Single and paired replacements in a minibinder against a DUF4440 protein

The target is a DUF4440 domain-containing protein from Streptosporangiaceae.

Target sequence: MTRTEEVRAEVVRHHQVIEQWLAGRASRASFGRFAAAHAPGFTMVAPDGRLLSRGDVLAEVESAYGVRPDARIEIRAVTVVITTPGLVVARYEEWQDDEGRLATVVLQDGPAGWRWLHLHETRCDDTGPGS

Starting binder sequence: GEAEREKVRREIESVLPQAKPFYREHVALLMRMSGLSREKAEGNARGFLAVVFPNLIPLYEPPYQEMIRQMVAGFFREIS

Structure prediction before any mutation:
């Protein structure tokens, strides 16, 4: 399996967990697994520009259980853009219906699997997602 | 020892050149897909890289970290 295929699988898996949570179809016990995927120093830049701590992101996701019963998240165009022996920077698109986000992520490859270190999301313009 | 230090140097020298095409491509993508001005796209791309490198440095043993910090600082001066 290529590095890109490994990263794609992790990005897809991570967003499937989020999708099931937002839809209210996951057990509430599954939140612990979602939380464990994030490094202790995880940070995120949200599409609105806010810089969020790990605690901020976990609190927002926890409070959103079941708020979108028809949630569907599609991951597109996963690309590994920086590789080191233990750390990867990747870019991908996250789409829900017609709304897209360009995402860039820092992932650490460790013995317990992938850990999310940083995520930066920017809204896609309605007129032109990538060629 | 000295062999390990040189190995670490070479790894970082292989990582930093990847960041330059990432920077250029990410600026272009932000402008095209998100409609950002060049100034905002450049700020976002630089800000992202300024988060990446603090996460990279702790993966290396302490004796090598200052060398890596200096190499990273040089990279940011170059793209300024």
């Amino acid at each position: 399996m290529t590095r890109t295929e490994e990263v794609r699988a992790e990005v897809v898996r991570h967003h499937q967990v989020i999708e099931q949570w937002l839809a209210g179809r996951a057990s509430r016990a599954s939140f612990g697994r979602f939380a464990a995927a994030h490094a202790p120093g995880f940070t995120m830049v949200a599409p609105d520009g806010r810089l969020l701590s790990r605690g901020d992101v976990l609190a927002e996701v926890e409070s959103a259980y079941g708020v979108r019963p028809d949630a569907r998240i599609e991951i597109r165009a996963v690309t590994v853009v920086i590789t080191t022996p233990g750390l990867v920077v990747a870019r991908y698109e996250e789409w829900q219906d017609d709304e897209g986000r360009l995402a860039t992520v820092v992932l650490q490859d460790g013995p317990a699997g992938w850990r999310w270190l940083h995520l930066h999301e920017t809204r896609c313009d309605d007129t032109g997602p990538g060629s | 020892g000295e062999a390990e230090r040189e190995k670490v140097r070479r790894e970082i020298e292989s990582v930093l050149p990847q960041a330059k095409p990432f920077y250029r491509e990410h600026v272009a993508l932000l402008m095209r897909m998100s409609g950002l001005s060049r100034e905002k796209a450049e700020g976002n791309a630089r800000g992202f890289l300024a988060v990446v490198f603090p996460n990279l440095i702790p993966l290396y043993e302490p004796p090598y970290q200052e060398m890596i910090r200096q190499m990273v600082a040089g990279f940011f001066r170059e793209i300024s």

Every structure and every change in binding described here is a prediction, and none is a measurement.

The first trial installs Lys40Glu in the binder's second helix, and the result is predicted to be a superior binder. Neither side chain keeps a steady contact with the target. Elsewhere, binder Asn44 gains a hydrogen bond to target Thr122, and binder Leu56 settles against target Leu87. The charge reversal may act indirectly, but no contact at position 40 explains the gain. This variant becomes the parent sequence, the design on which trials are built and against which they are judged.

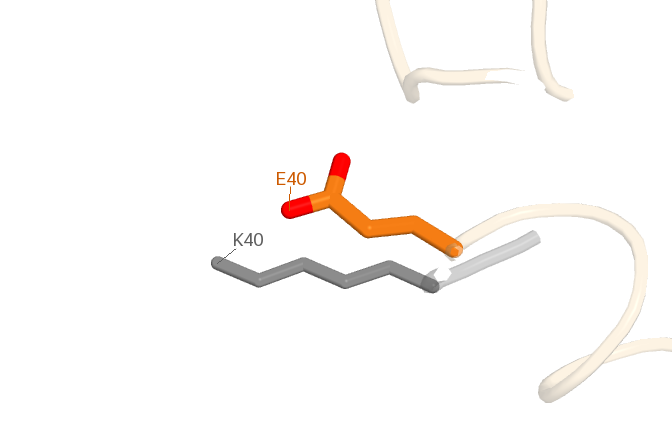
Lys40Glu, with the old side chain gray and the new one orange; target residues, blue in these close-ups, are too distant to appear here. Here and below, any dashes link polar atoms that lie close in one sampled model; some don't hold up in repeat predictions, and the text doesn't count them.

The predicted consequence of Leu59Arg, also in the second helix, is weakened binding. Leucine lies against Gly86 and Leu87 in a target loop, whereas arginine rests on neighboring Pro85. Binder Asn44 also exchanges its bond to target Thr122 for contact with target His120. A long, charged side chain is probably a poor substitute for the nonpolar contact between two leucines. Leu59 stays.

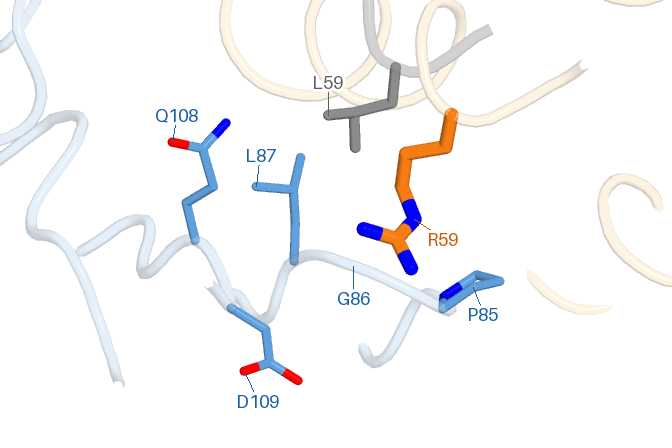
Leu59Arg beside target Pro85, Gly86, Leu87, Gln108 and Asp109.

For the Leu36Met variant, the computed strength of binding grows. The position is in the loop between the binder's first two helices, where leucine has no lasting target contact. Methionine just reaches target Thr122, while binder Asn44 loses its hydrogen bond to that residue. The longer, more flexible side chain may fit this edge better, though so light a contact is thin evidence. Met36 joins the parent sequence.

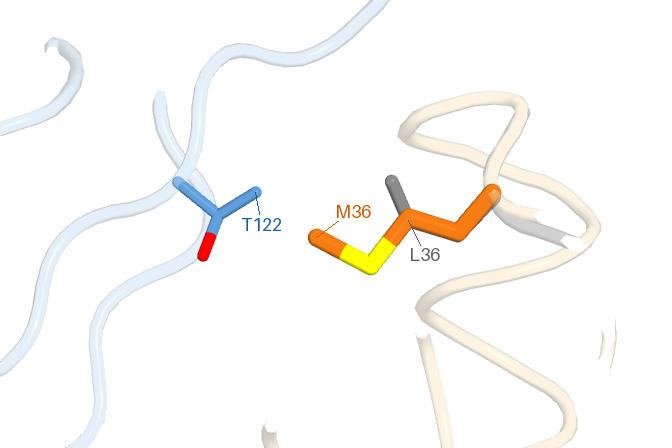
Leu36Met with target Thr122.

In the next trial, Ser34His in the first helix sharply lowers predicted binding. Serine forms a hydrogen bond to the backbone of target Arg123. Histidine gives this up and leans on target Thr122. Binder Leu30 loses contact with target Leu102 and Thr122, and binder His26 also leaves Leu102, although binder Phe22 gains target Ile82. The ring appears too bulky for a site where a small hydroxyl approaches the target backbone, and it probably displaces its neighbors. Ser34 is retained.

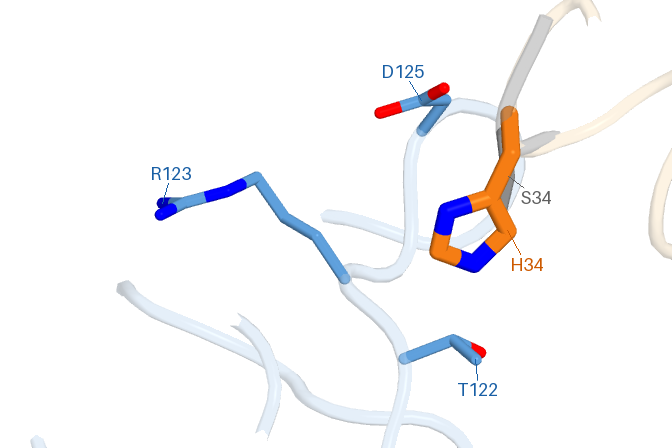
Ser34His near target Thr122, Arg123 and Asp125, with the old binder superimposed on the new pose.

With His26Gln installed in the first helix, the design is expected to prove a roughly equivalent binder. Histidine hydrogen-bonds to target Arg91 and rests against target Leu102. Glutamine keeps a bond to Arg91 and adds one to target Thr104, but leaves Leu102. Binder Glu11, Phe22 and Ser34 also pick up contacts, to no net benefit. The added polar bonding may simply offset the lost ring contact. The parent sequence is unchanged.

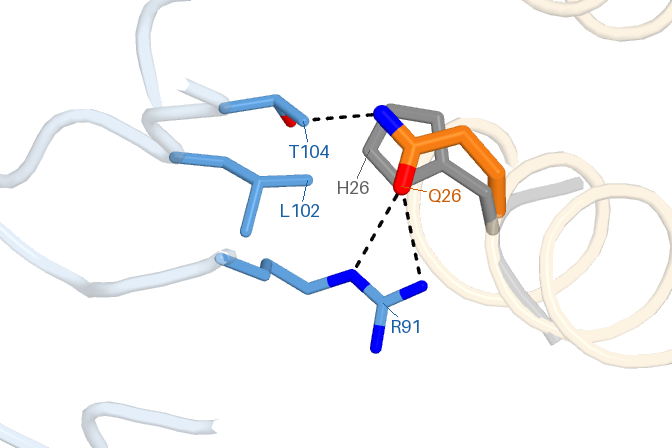
His26Gln with target Arg91, Leu102 and Thr104.

The modelled consequence of pairing Glu25Lys with Met33Lys, both in the first helix, is weakened binding. Position 25 only grazes target Arg91 in either form. Binder Met33 lies against target Glu93 and Cys124, while Lys33 forms a salt bridge with Glu93, bonds to the backbone of target Gly128 and touches target Gly130. The backbone hydrogen bond to target Asp125 survives, but binder Leu30 loses target Leu102. Lys25 may be repelled by the nearby arginine, or Lys33 may pay more to shed water than its bonds return. The trial cannot separate the two replacements, and neither is kept.

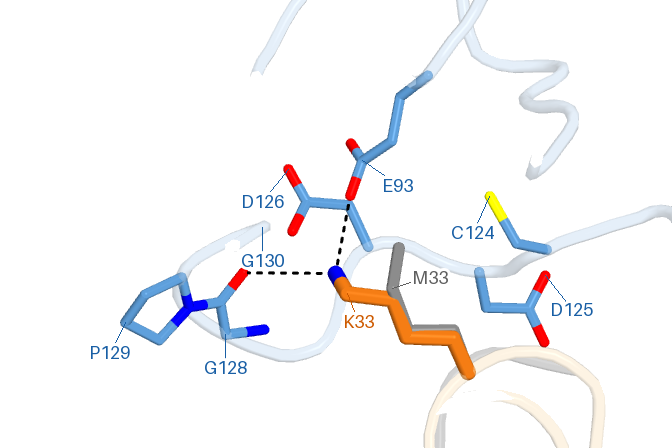
Met33Lys among target residues including Glu93, Cys124, Asp125, Gly128 and Gly130.

For the Asn44Asp variant, the predicted strength of binding persists. Both side chains hydrogen-bond from the second helix to target His120, and aspartate also sits against that residue. Either can accept a hydrogen bond through oxygen, which may explain why the added charge matters little. The parent sequence keeps Asn44.

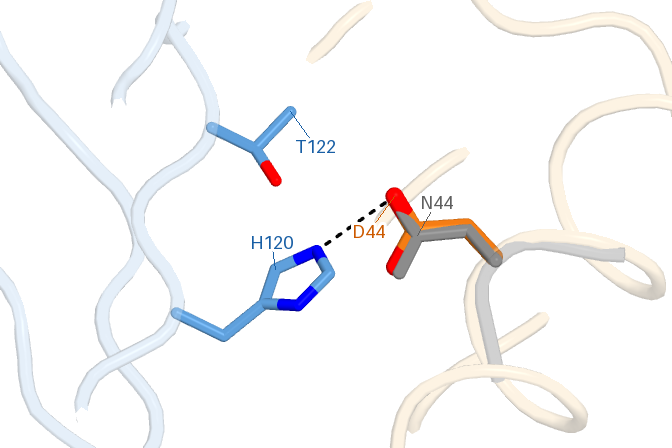
Asn44Asp with target His120 and Thr122.

In the first helix, Gln18Tyr greatly lowers computed binding. Glutamine lies along target Ile82 and hydrogen-bonds to the backbone of target Thr83. Tyrosine loses that bond and only brushes target Val81 and Ile82. Among other shifts, binder Val15 moves from target Thr84 to Ile82. The rigid ring seems unable to reproduce the amide's fit against the target strand, despite offering more surface. Gln18 stays.

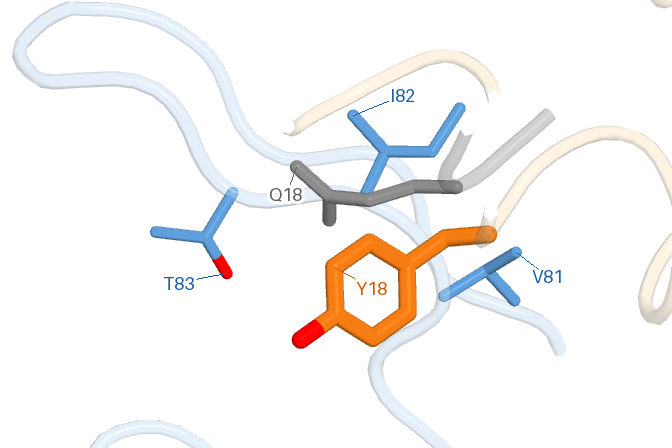
Gln18Tyr beside target Val81, Ile82 and Thr83.

With Asn55Leu installed in the second helix, the design is predicted to prove a superior binder. Asparagine contacts target Leu117, whereas leucine settles on target Val106. Binder Glu11 and Phe22 also gain contacts with target Pro85 and Ile82, respectively. Leucine plausibly suits this nonpolar part of the target's strands because it has no amide needing hydrogen-bond partners when buried. Leu55 is carried forward.

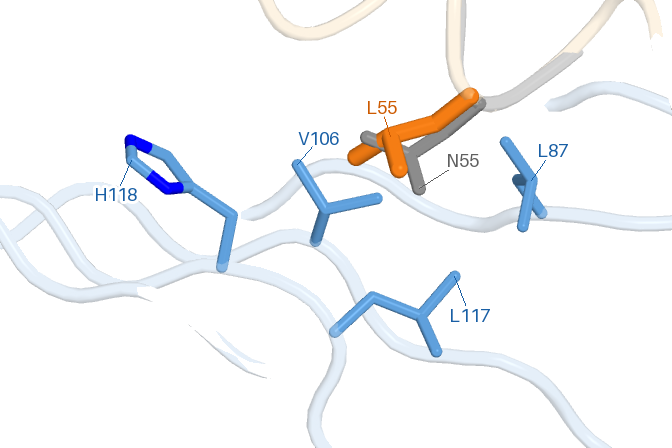
Asn55Leu with target Leu87, Val106, Leu117 and His118.

The expected consequence of Met33Leu is preserved binding. Leucine gives up methionine's contacts with target Glu93 and Cys124 but keeps the backbone-to-backbone hydrogen bond with target Asp125. Those side-chain contacts therefore look dispensable, and their loss alone is unlikely to explain the result for the lysine pair. Met33 remains in the parent sequence.

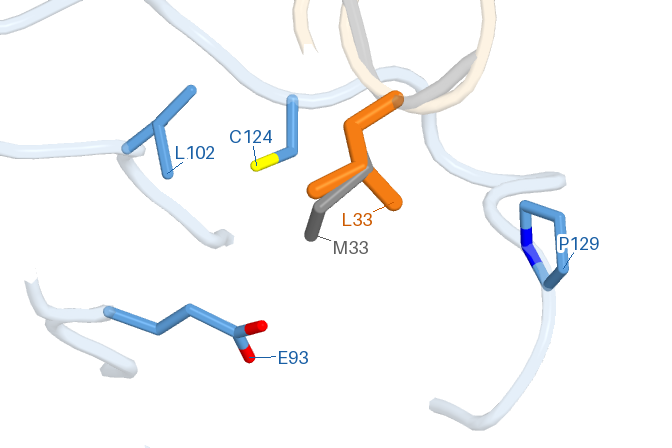
Met33Leu with target Glu93, Leu102, Cys124 and Pro129.

For the Tyr60Leu variant, the modelled strength of binding shrinks. Tyrosine, in the loop after the second helix, makes only glancing contact with target Pro85, and leucine makes none that lasts. Farther away, binder Glu11, Phe22 and His26 lose their respective contacts with target Pro85, Ile82 and Leu102. Tyrosine may help hold the binder's helices in position, since its own target contact hardly explains the loss. The replacement is dropped.

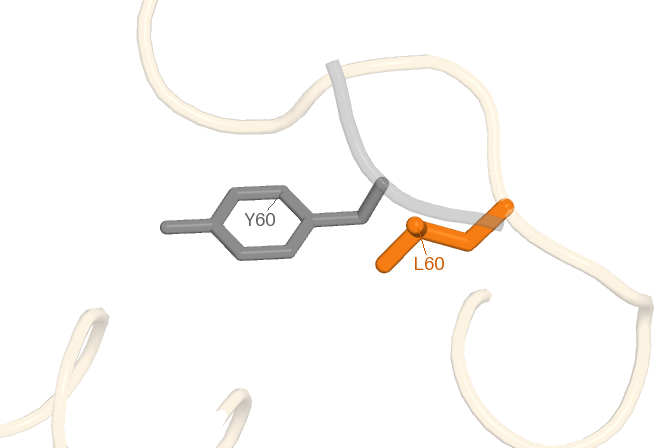
Tyr60Leu, with the old binder superimposed on the new pose and no target residue near enough to show.

Together, Ser14Asp and His26Gln raise predicted binding. Position 14, in the first helix, has no steady target contact with either side chain. At position 26, histidine's contact with target Leu102 gives way to glutamine's hydrogen bonds with target Arg91 and Thr104. His26Gln alone is about neutral in an earlier parent sequence, and Ser14Asp has no trial of its own. The gain could thus come from the aspartate, from the pair, or from glutamine acting differently now that Leu55 is present. Both replacements enter the parent sequence.

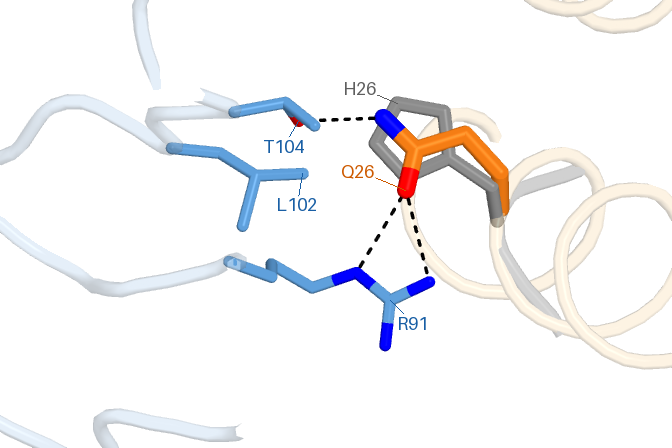
His26Gln in the paired trial, with target Arg91, Leu102 and Thr104.

With Leu29Ser and Leu56Gly installed, the design is predicted to prove a far inferior binder. In the first helix, Leu29 lies against target Arg91, and serine substitutes a hydrogen bond to it. In the second, Leu56 covers target Thr84 and Leu87, while glycine scarcely reaches Leu87. Binder Val52 also slides from target Val89 to Val106. Lost nonpolar surface and glycine's tendency to destabilize helices are both plausible causes, but the loss cannot be assigned to either position. Both leucines stay.

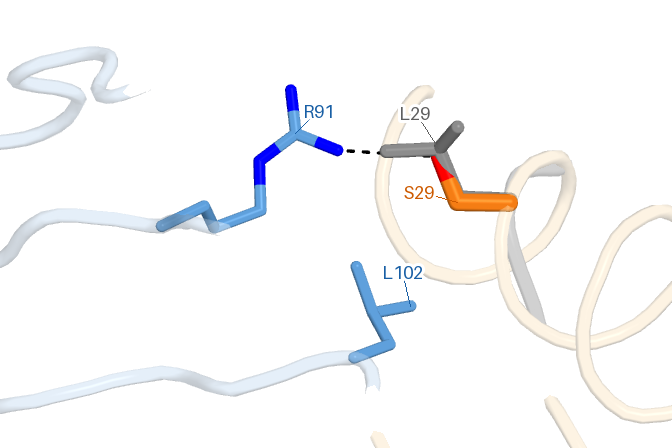
Leu29Ser with target Arg91 and Leu102.

The computed consequence of Met33Leu, now in the parent sequence carrying Asp14 and Gln26, is again preserved binding. Contacts with target Glu93 and Cys124 disappear as before, and the backbone bond to target Asp125 holds. This supports the inference that position 33 does not specifically need methionine. The replacement is not adopted.

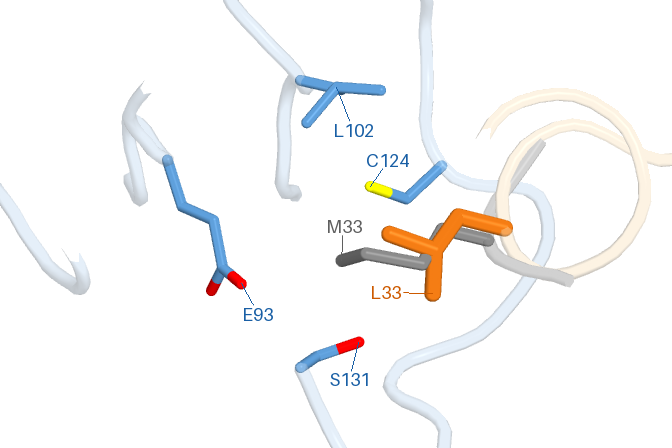
Met33Leu with target Glu93, Leu102, Cys124 and Ser131.

For the Leu56Met variant, the predicted strength of binding stays about level. Methionine keeps leucine's contact with target Thr84 but not the one with target Leu87. A nonpolar side chain of similar size appears sufficient here, even with a somewhat different footprint. Leu56 is retained.

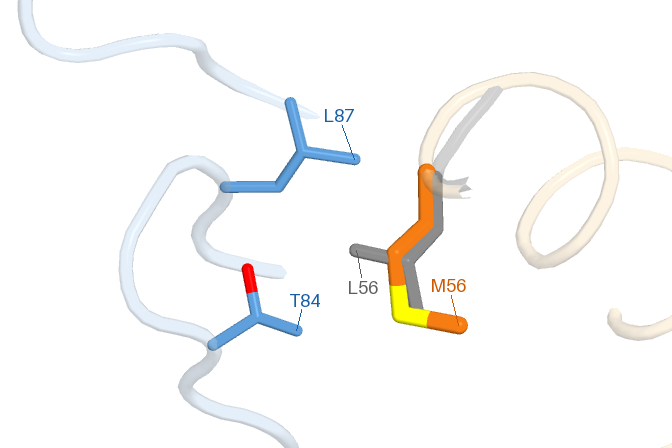
Leu56Met beside target Thr84 and Leu87.

In the second helix, Glu42Gln keeps modelled binding steady. Neither residue has a lasting contact with the target, so removing the charge probably leaves the interface undisturbed. The parent sequence keeps Glu42.

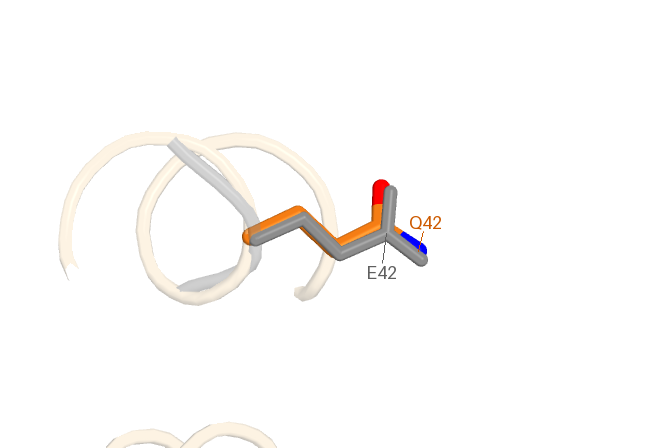
Glu42Gln, with no target residue close enough to be drawn.

The best design overall is the one that emerges from the Ser14Asp and His26Gln trial, and it also carries Leu36Met, Lys40Glu and Asn55Leu. It is predicted to bind far better than the starting design, and its interface is modelled with confidence.

Final binder sequence: GEAEREKVRREIEDVLPQAKPFYREQVALLMRMSGMSREEAEGNARGFLAVVFPLLIPLYEPPYQEMIRQMVAGFFREIS

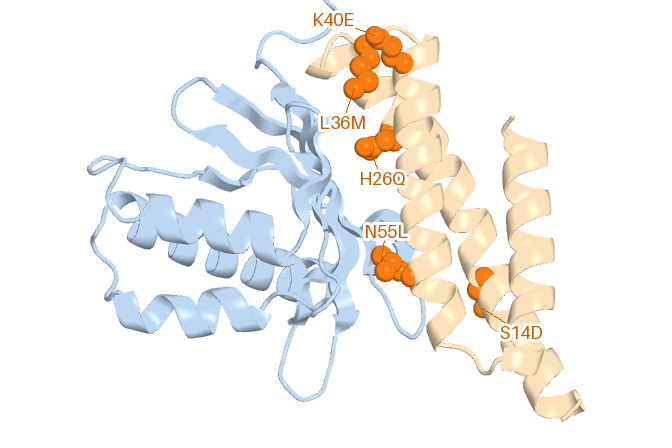
The whole final complex, with the target pale blue, the binder pale orange and the side chains that differ from the start as orange spheres.

The predictions favor a binder that lays nonpolar side chains from two helices across the target's strands and the adjoining loop. Binder Phe22 covers target Val81, Ile82 and Thr104, while binder Phe48 spans target Val89, Thr104, Val106, His118 and His120, with binder Val51 and Val52 alongside. No trial varies these positions, so their importance is inferred from contacts. The trials more directly support leucine at binder position 55, against target Val106, and at position 59, against target Gly86 and Leu87. Leucine and methionine serve about equally at binder positions 33 and 56.

Around this surface, the predictions favor polar side chains sized to meet the target backbone, namely binder Gln18 at target Thr83 and binder Ser34 at target Arg123. Target Arg91 is met by binder Leu29, a hydrogen bond from Gln26 and, in the final model, a salt bridge from Glu25. Binder Met36, Glu40 and Tyr60 are favored despite little or no target contact, as is Asp14 in combination with Gln26. The changes to avoid, on these predictions, are bulky rings at binder positions 18 and 34, arginine at 59, leucine at 60, paired lysines at 25 and 33, and stripping the leucines from 29 and 56 together.